# Designing a minibinder against a protein-tyrosine-phosphatase

The target is a protein-tyrosine-phosphatase from a Rhodospirillaceae bacterium, and the binder is a 68-residue helical protein. All structures and outcomes here are computed predictions, not laboratory measurements.

Target sequence: MIKILFVCTGNICRSPTAHGILRDRLIKTGLATRAVADSAATHAYHVGEPPDKRSIATAKKHGIDISDLRARQVAPADFAEANVIAAMEDKHHRHLLGLCPPGLEGRIRPLMSFVPGSARLNVPDPYSGDDSFDQVFAMITAGVDGLLDHLRQTLLTDAG

Starting design: MLPDEDVEEFRAYMAELRRRARAGEITADEAFAGMDRGMEERFPPEWVEFWRALYAADPEFFRRAIRQ

Structure prediction before any mutation:
């Protein structure tokens, strides 16, 4: 079972959106028995909380239900269990590298590194940034679809 | 669990251990012992216990990794 972990600061806006999109994609493409999505926070600010209501509403407009998800903080087992740890932005990536066991750092990738030619590598925080929830959702969708393409070409290669 | 500045401080601590191991100033086992002590000083017990278990499961992987 291939495990993909999406990480942002609070696990209430960006990473649960990515989690929900990949979960939906895996079901719709018949890959849910081979890969699983998860998400977590670098910080404990929102542990136990559902996603931000605006993220829920935005995902719902696109047929994605994330309302069942609950925020959690990254745990030490995540580094050994996740095959890919997708960071929403540079500060998440640096934070995760600081916690990562020696030798497992290559599992930590910027989400947008999976989008060839992307002009932006950081997914902005829609709460405090210039980008709307719809713009952030579209950016995350592109990143998740690029990540899924990567998985099909590398870790799920029997699809050829 | 850790504030950002404490994670940055730990990252710098780990980078110095790895530099010394690559330079031959300490062995890989000495660097790993330094990592264990650094974690005990900074992290809750479940993080330290997990890392010890991970190291015990494949020590040669982590010895190679800390020198790379």
């Amino acid at each position: 079972m291939i495990k993909i972990l999406f990480v942002c600061t609070g696990n209430i806006c960006r990473s649960p959106t990515a989690h929900g999109i990949l979960r939906d994609r895996l079901i719709k493409t018949g890959l849910a028995t081979r890969a699983v999505a998860d998400s977590a926070a670098t910080h404990a600010y929102h542990v136990g909380e559902p996603p931000d209501k605006r993220s829920i509403a935005t995902a719902k407009k696109h047929g994605i239900d994330i309302s069942d998800l609950r925020a959690r903080q990254v745990a030490p087992a995540d580094f050994a269990e996740a095959n890919v740890i997708a960071a929403m932005e540079d500060k998440h990536h640096r934070h995760l590298l600081g916690l990562c066991p020696p030798g497992l750092e290559g599992r930590i990738r910027p989400l947008m590194s999976f989008v060839p030619g992307s002009a932006r590598l950081n997914v902005p925080d829609p709460y405090s940034g210039d980008d709307s929830f719809d713009q952030v959702f579209a950016m995350i969708t592109a990143g998740v679809d690029g990540l899924l393409d990567h998985l099909r070409q590398t870790l799920l290669t029997d699809a050829g | 669990m850790l504030p950002d500045e404490d994670v940055e401080e730990f990252r710098a601590y780990m980078a110095e251990l790895r530099r010394r191991a690559r330079a031959g100033e300490i062995t890989a086992d000495e660097a790993f012992a330094g990592m264990d002590r650094g974690m005990e000083e900074r992290f809750p017990p479940e993080w330290v216990e997990f890392w010890r278990a991970l190291y015990a499961a494949d020590p040669e992987f982590f010895r190679r990794a800390i020198r790379q």

The binder's first helix lies along target Arg94 to Leu99, also reaching target His43 and Glu105. Its third helix covers the patch around target Pro76, while binder Met35, Trp51, Phe62, Ala65 and Ile66 surround target Pro102. Each step modifies the parent sequence, the best design so far, and substitutions carry forward only when the variant improves on it.

## Step 1: R18Y and F50V

Binder Arg18 forms a salt bridge with target Glu105, and Phe50 covers target Pro76, Ala77 and Ala80. With R18Y and F50V, predicted affinity decreases. Tyr18 touches target Pro102 and hydrogen-bonds to Glu105, while Val50 reaches only target Pro76. Reduced nonpolar coverage may be the cost, though neither substitution is isolated.

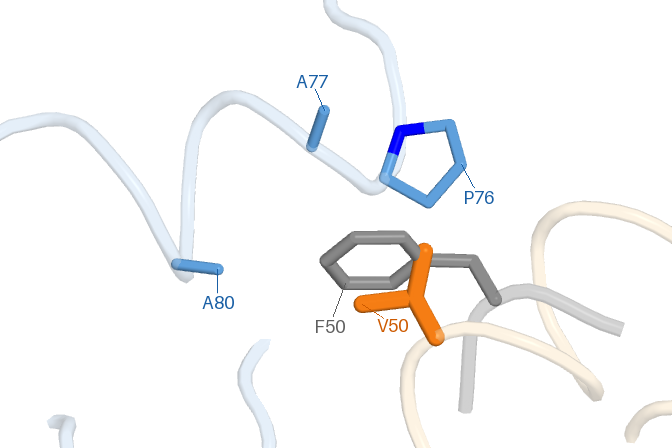
F50V beside target Pro76, Ala77 and Ala80, with the old side chain gray, the new one orange and target residues blue. Each close-up shows one of several predicted models, with close polar atoms joined by dashes; a bond that most other predictions lack is treated as absent in the text.

## Step 2: W47V

Binder Trp47 rests against target Ala75, Pro76, Phe79 and Leu99. W47V renders the binder far less potent in predicted binding. No reliable pose emerges, perhaps because valine is too short to span this hydrophobic patch.

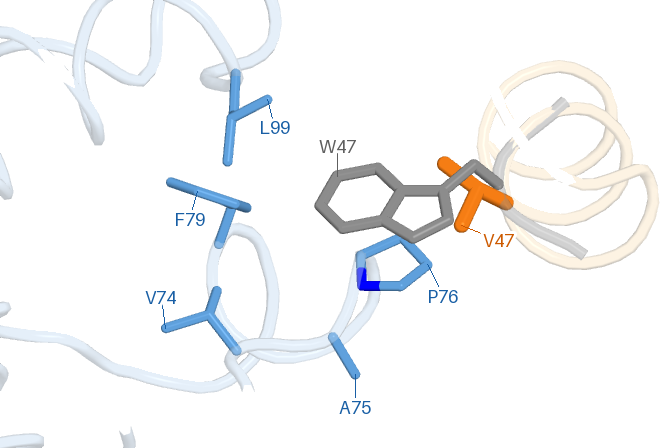
W47V, laid onto the earlier design's pose, near target Pro76, Phe79 and Leu99.

## Step 3: A65L

Binder Ala65 touches target Pro102. For the A65L variant, the modelled interface binds far worse. The binder cannot be placed with confidence; leucine may overfill a space suited to a methyl group.

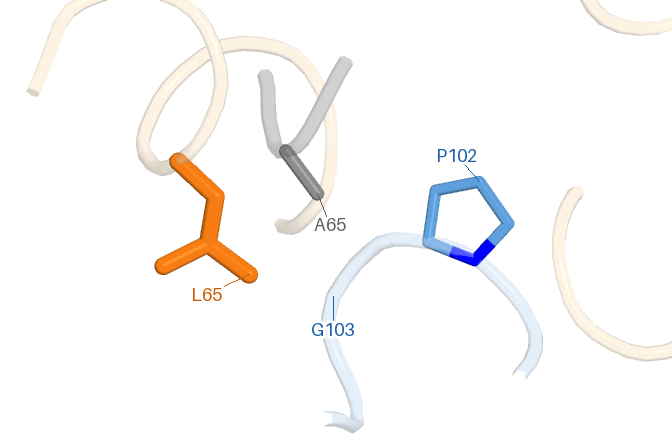
A65L near target Pro102 and Gly103.

## Step 4: W51N

Binder Trp51 lies across target Cys100, Pro101 and Pro102. With W51N, the binder is predicted to grip about the same, so the parent sequence stays. Asn51 retains target Pro101, and binder Glu46 gains target Pro76. The large ring appears dispensable.

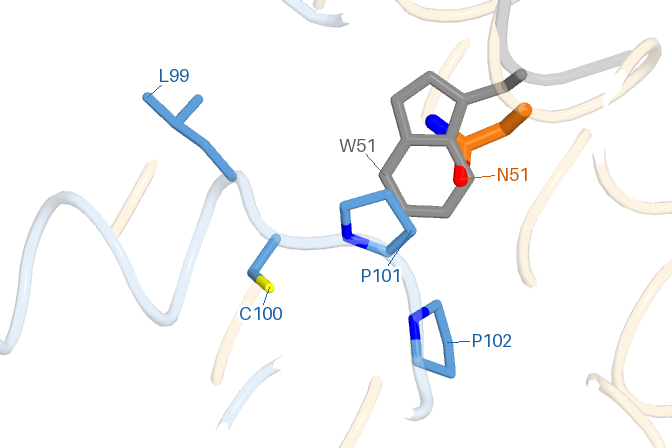
W51N beside target Cys100, Pro101 and Pro102.

## Step 5: A65I

A65I replaces the binder methyl group facing target Pro102. Taken alone, it is expected to make binding far less tight. Ile65 meets target Pro102 and Gly103, but binder Phe61 loses target Gly103 and Leu104, and binder Val7 loses target Leu99. The added bulk probably pushes the surfaces apart.

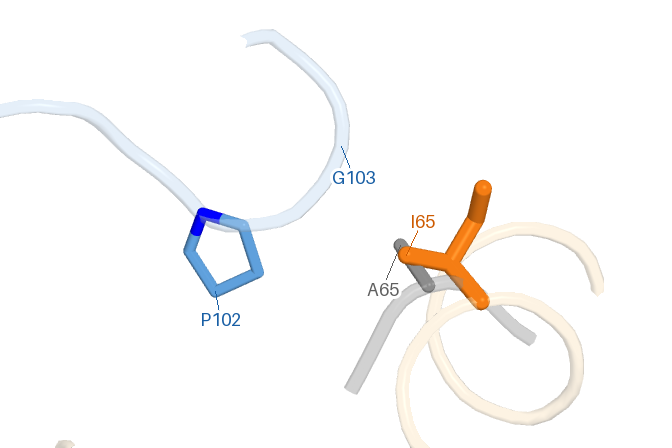
A65I near target Pro102 and Gly103.

## Step 6: M1H and W47F

Binder Met1 grazes target Gln73, and Trp47 spans target Ala75, Pro76, Phe79 and Leu99. Carrying M1H and W47F, the binder is predicted to bind better and becomes the parent sequence.

His1 makes no lasting contact, and Phe47 keeps target Pro76 and Leu99. Binder Arg11, Met14 and Glu46 gain target Leu97, Gly98 and Pro76, respectively. A smaller aromatic ring may let the helices settle differently, but credit cannot be assigned to either substitution.

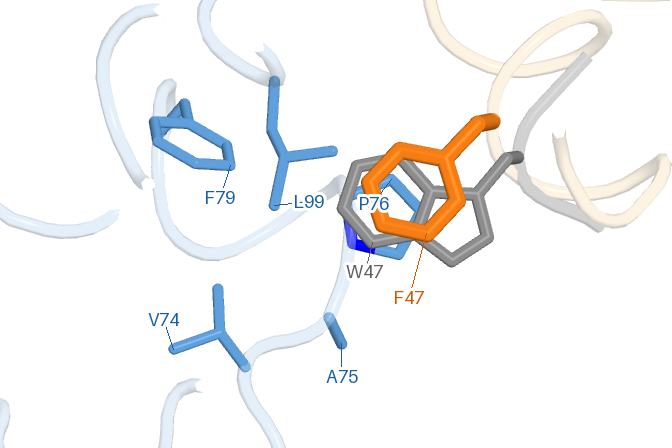
W47F near target Pro76, Phe79 and Leu99.

## Step 7: M14K and F47W

Binder Met14 touches target Gly98, and Phe47 touches target Pro76 and Leu99. After M14K and F47W, predicted affinity increases, and both enter the parent sequence.

Lys14 hydrogen-bonds to the backbone of target Leu97, Gly98 and Cys100, while Trp47 recovers target Ala75 and Phe79. Lysine's amine plausibly caps the carbonyls exposed where the target helix ends, although the restored ring may also contribute.

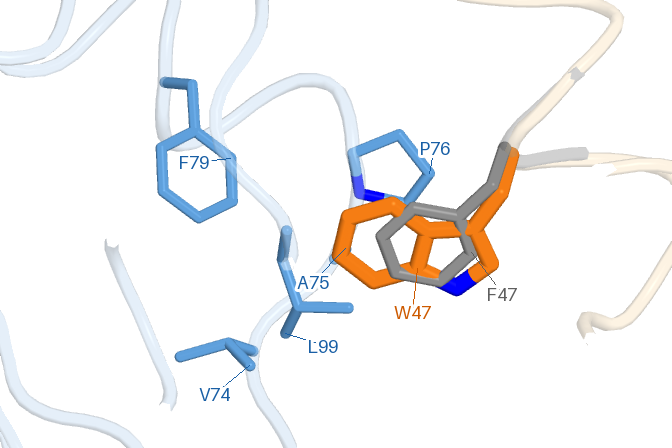
F47W near target Ala75, Pro76, Phe79 and Leu99.

## Step 8: E8D and L54A

Binder Glu8 now only brushes target Arg94, and Leu54 contacts target Pro101. E8D and L54A render the binder less potent in modelled binding. Neither new residue holds a contact, probably for lack of reach, though binder Phe50 picks up target Pro101.

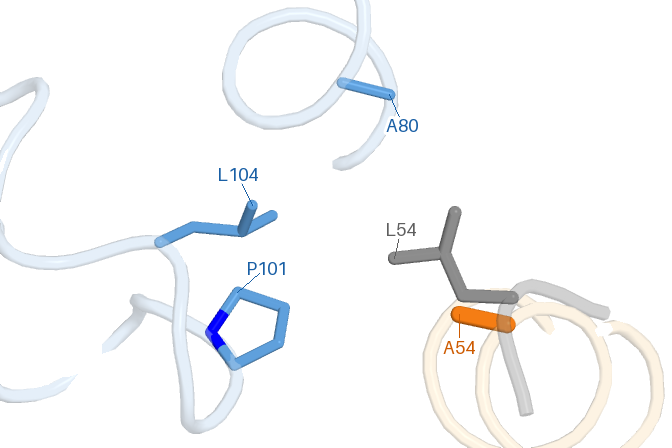
L54A near target Ala80, Pro101 and Leu104.

## Step 9: F61I and I66L

Binder Phe61 meets target Gly103 and Leu104, and Ile66 meets target Pro102. For the F61I and I66L variant, the computed interface binds worse. Ile61 keeps its partners, but Leu66 disengages, and binder Leu2 and Glu46 lose target Leu99 and Pro76. Shape seems to matter as well as hydrophobicity.

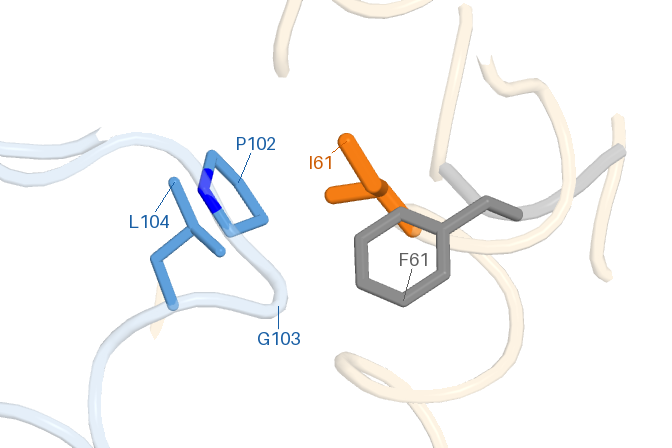
F61I beside target Pro102, Gly103 and Leu104.

## Step 10: E40R

Binder Glu40, in the second helix, has no persistent target contact. With E40R, the binder is predicted to grip better, and the substitution joins the parent sequence. Arg40 also lacks a steady partner, while the backbone of binder His1 gains a hydrogen bond to target Gln73. The contacts do not readily explain the gain.

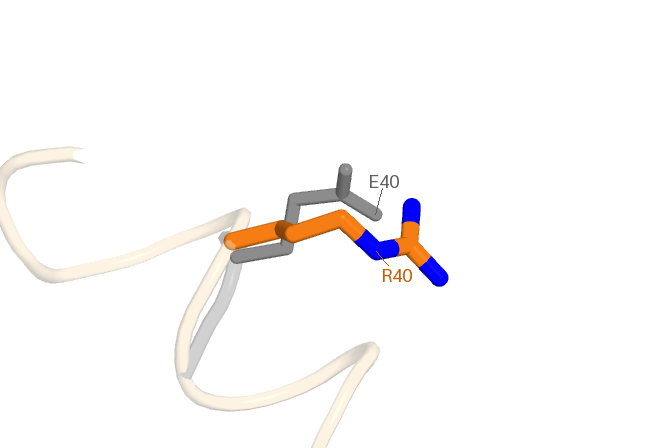
E40R, with no target residue close enough to draw.

## Step 11: M35L and W47M

Binder Met35 touches target Pro102, and Trp47 covers the patch around target Phe79. The M35L and W47M variant is expected to bind far less tightly than the parent sequence. Its placement is uncertain. Losing the aromatic ring would fit step 2, but M35L may contribute.

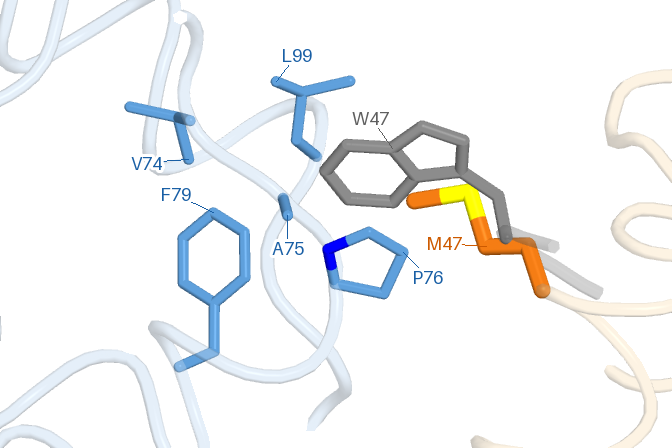
W47M near target Pro76, Phe79 and Leu99.

## Step 12: R18N and E46R

Binder Arg18 pairs with target Glu105, and Glu46 leans on target Pro76. Carrying R18N and E46R, the binder is predicted to bind far worse. Asn18 disengages, Arg46 keeps its contact, and binder Asp4 and Lys14 lose hydrogen bonds to target His95 and Gly98, respectively. These indirect losses may matter more than the salt bridge.

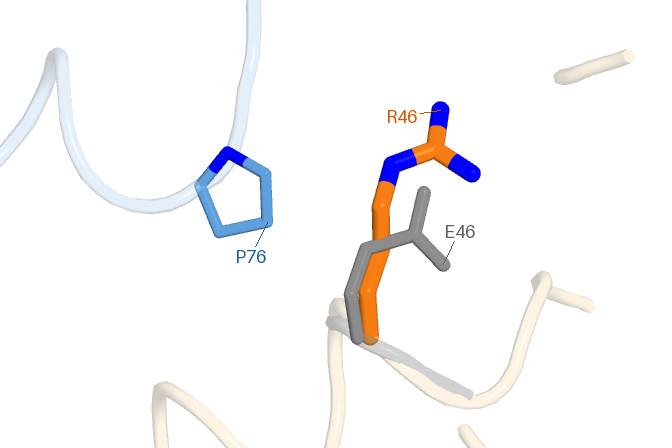
E46R beside target Pro76.

## Step 13: K14F

Binder Lys14 bonds to the backbone of target Leu97, Gly98 and Cys100. With K14F, predicted affinity falls sharply. Phe14 touches target Pro102 instead, and binder Phe43 and Phe62 lose target Leu99 and Pro102. A phenyl ring cannot donate hydrogen bonds, which supports a capping role for lysine.

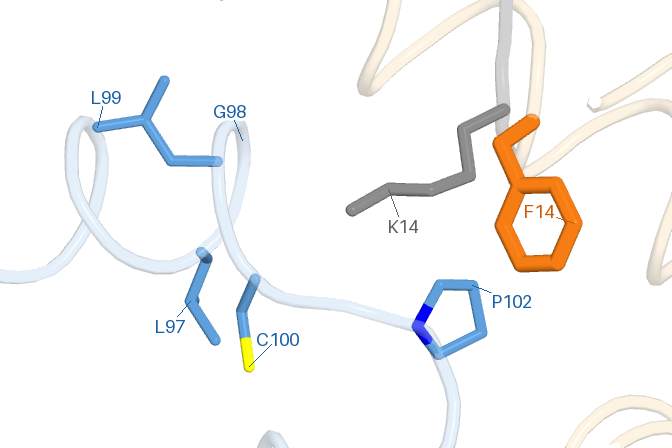
K14F near target Leu97, Gly98, Cys100 and Pro102.

## Step 14: A21L and W47Y

Binder Ala21 has no stable contact, while Trp47 spans target Ala75, Pro76, Phe79 and Leu99. A21L and W47Y render the binder less potent in computed binding. Leu21 stays unengaged. Tyr47 touches target Pro76 and Pro101 and hydrogen-bonds to the Leu99 backbone, so its hydroxyl may draw the ring away from the nonpolar patch.

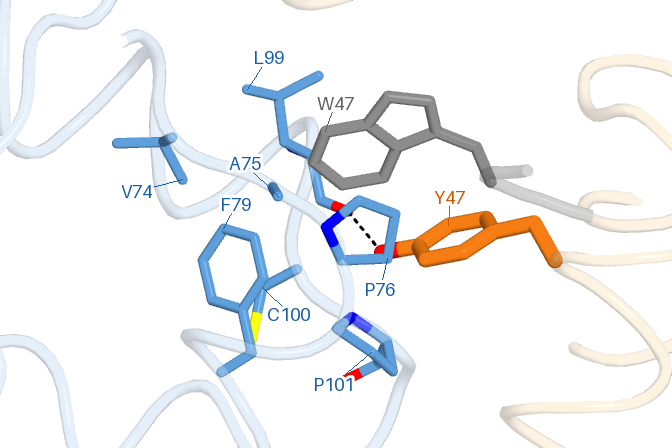
W47Y near target Pro76, Phe79, Leu99 and Pro101.

## Step 15: F10H and R18Q

Binder Phe10 skims target Gly98, and Arg18 pairs with target Glu105. For the F10H and R18Q variant, the modelled interface binds far worse. His10 still skims target Gly98, Gln18 only grazes target Pro102 and Glu105, and binder Asp4 loses its bond to target His95. Phe10 might support the binder's own fold, though the contacts cannot establish that.

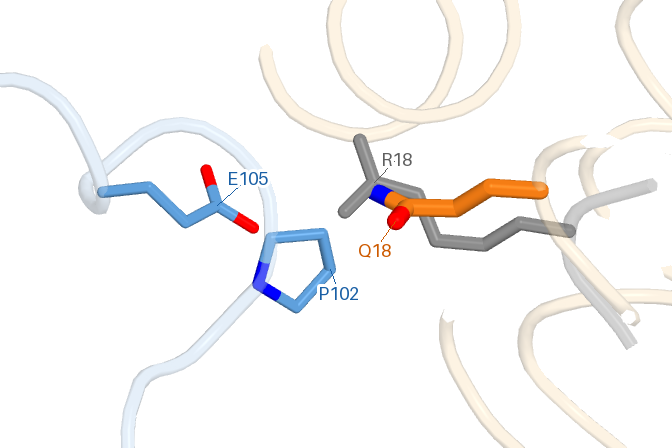
R18Q near target Pro102 and Glu105.

## Step 16: F10E and F50M

Binder Phe10 brushes target Gly98, and Phe50 covers target Pro76, Ala77 and Ala80. With F10E and F50M, the predicted grip is far worse. Glu10 remains marginal, and Met50 keeps only target Pro76. Either reduced coverage or a charge disturbing the binder's fold could be responsible.

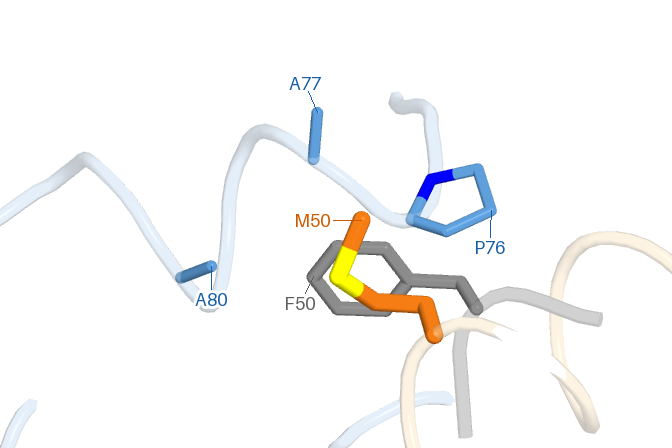
F50M beside target Pro76, Ala77 and Ala80.

## Step 17: W51M and A65L

Binder Trp51 lines target Cys100 to Pro102, and Ala65 faces target Pro102. The W51M and A65L variant is expected to bind far less tightly. Met51 keeps only target Pro102, and Leu65 shifts to target Gly103. Leucine is the likelier cause, given its effect alone in step 3.

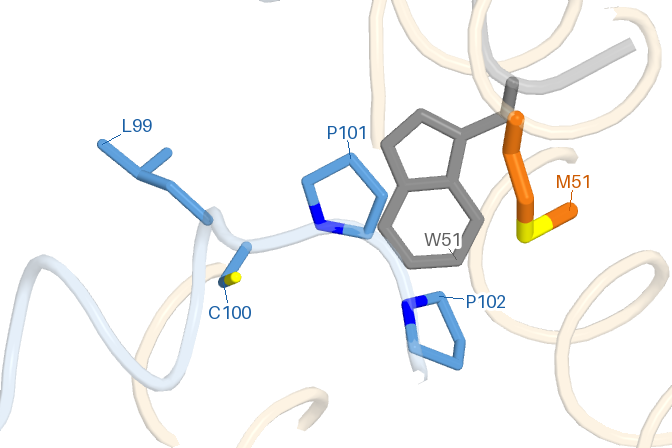
W51M beside target Cys100, Pro101 and Pro102.

## Step 18: R18E

R18E reverses the binder charge paired with target Glu105. Carrying it, the binder is predicted to bind like the parent sequence, which is retained. Glu18 sits near the like-charged target Glu105, and binder Lys14 loses its bond to target Gly98. The salt bridge therefore seems dispensable, casting suspicion on the accompanying substitutions in steps 1, 12 and 15.

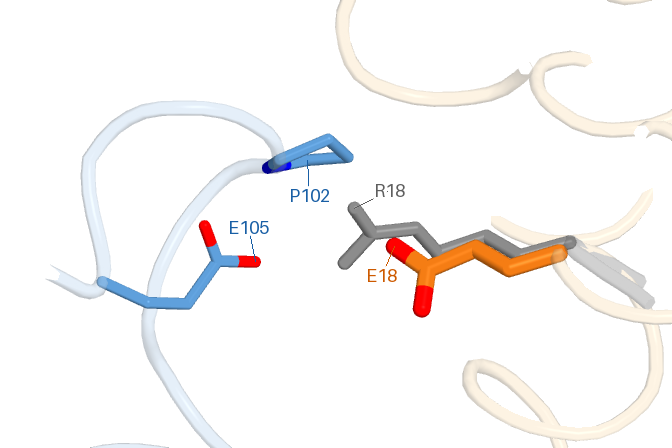
R18E near target Pro102 and Glu105.

## Step 19: E46R and A65V

Binder Glu46 touches target Pro76, and Ala65 touches target Pro102. After E46R and A65V, predicted affinity drops steeply. Arg46 keeps its contact and Val65 adds target Gly103, but binder Phe61 loses target Leu104. This resembles the crowding inferred in step 5, although E46R may share the blame.

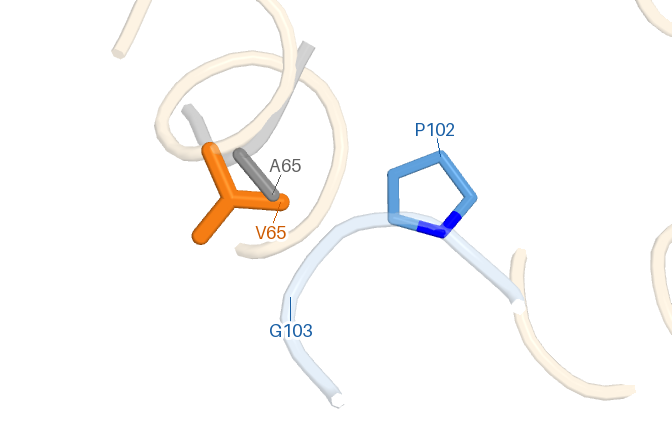
A65V near target Pro102 and Gly103.

## The best design

The parent sequence from step 10 is the best overall, carrying M1H, M14K and E40R, with Trp47 restored. It is predicted to bind far better than the starting design, and its interface is modelled with confidence.

Final sequence: HLPDEDVEEFRAYKAELRRRARAGEITADEAFAGMDRGMRERFPPEWVEFWRALYAADPEFFRRAIRQ

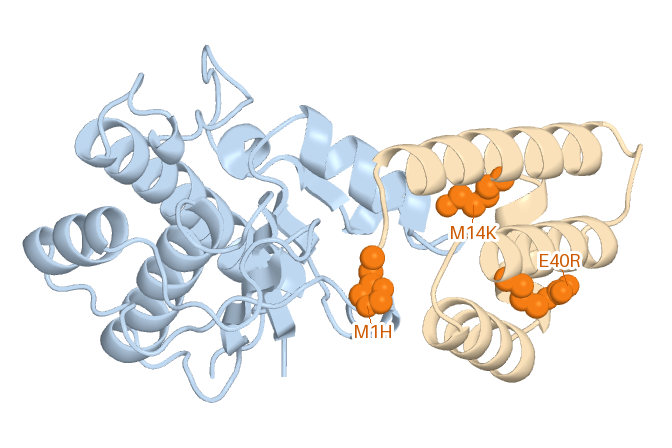
The final complex, with the target pale blue, the binder pale orange and side chains that differ from the start as orange spheres.

## What this target wants from a binder

The predictions favor nonpolar coverage of the target's prolines, together with hydrogen bonds to its backbone. Binder position 47 suits tryptophan or phenylalanine against target Pro76 and Leu99. Position 14 suits lysine, which reaches the backbone of target Leu97, Gly98 and Cys100. Position 65 favors a small alanine against target Pro102. Arginine at binder position 40 helps for reasons that remain unclear.

Paired substitutions suggest, less firmly, keeping binder Phe10, Glu46, Phe50, Leu54, Phe61 and Ile66. Binder Arg18 and Trp51 each tolerate a very different replacement despite their conspicuous contacts. The predictions most clearly disfavor added bulk at position 65, phenylalanine at 14 and valine at 47, with weaker evidence against methionine or tyrosine at 47.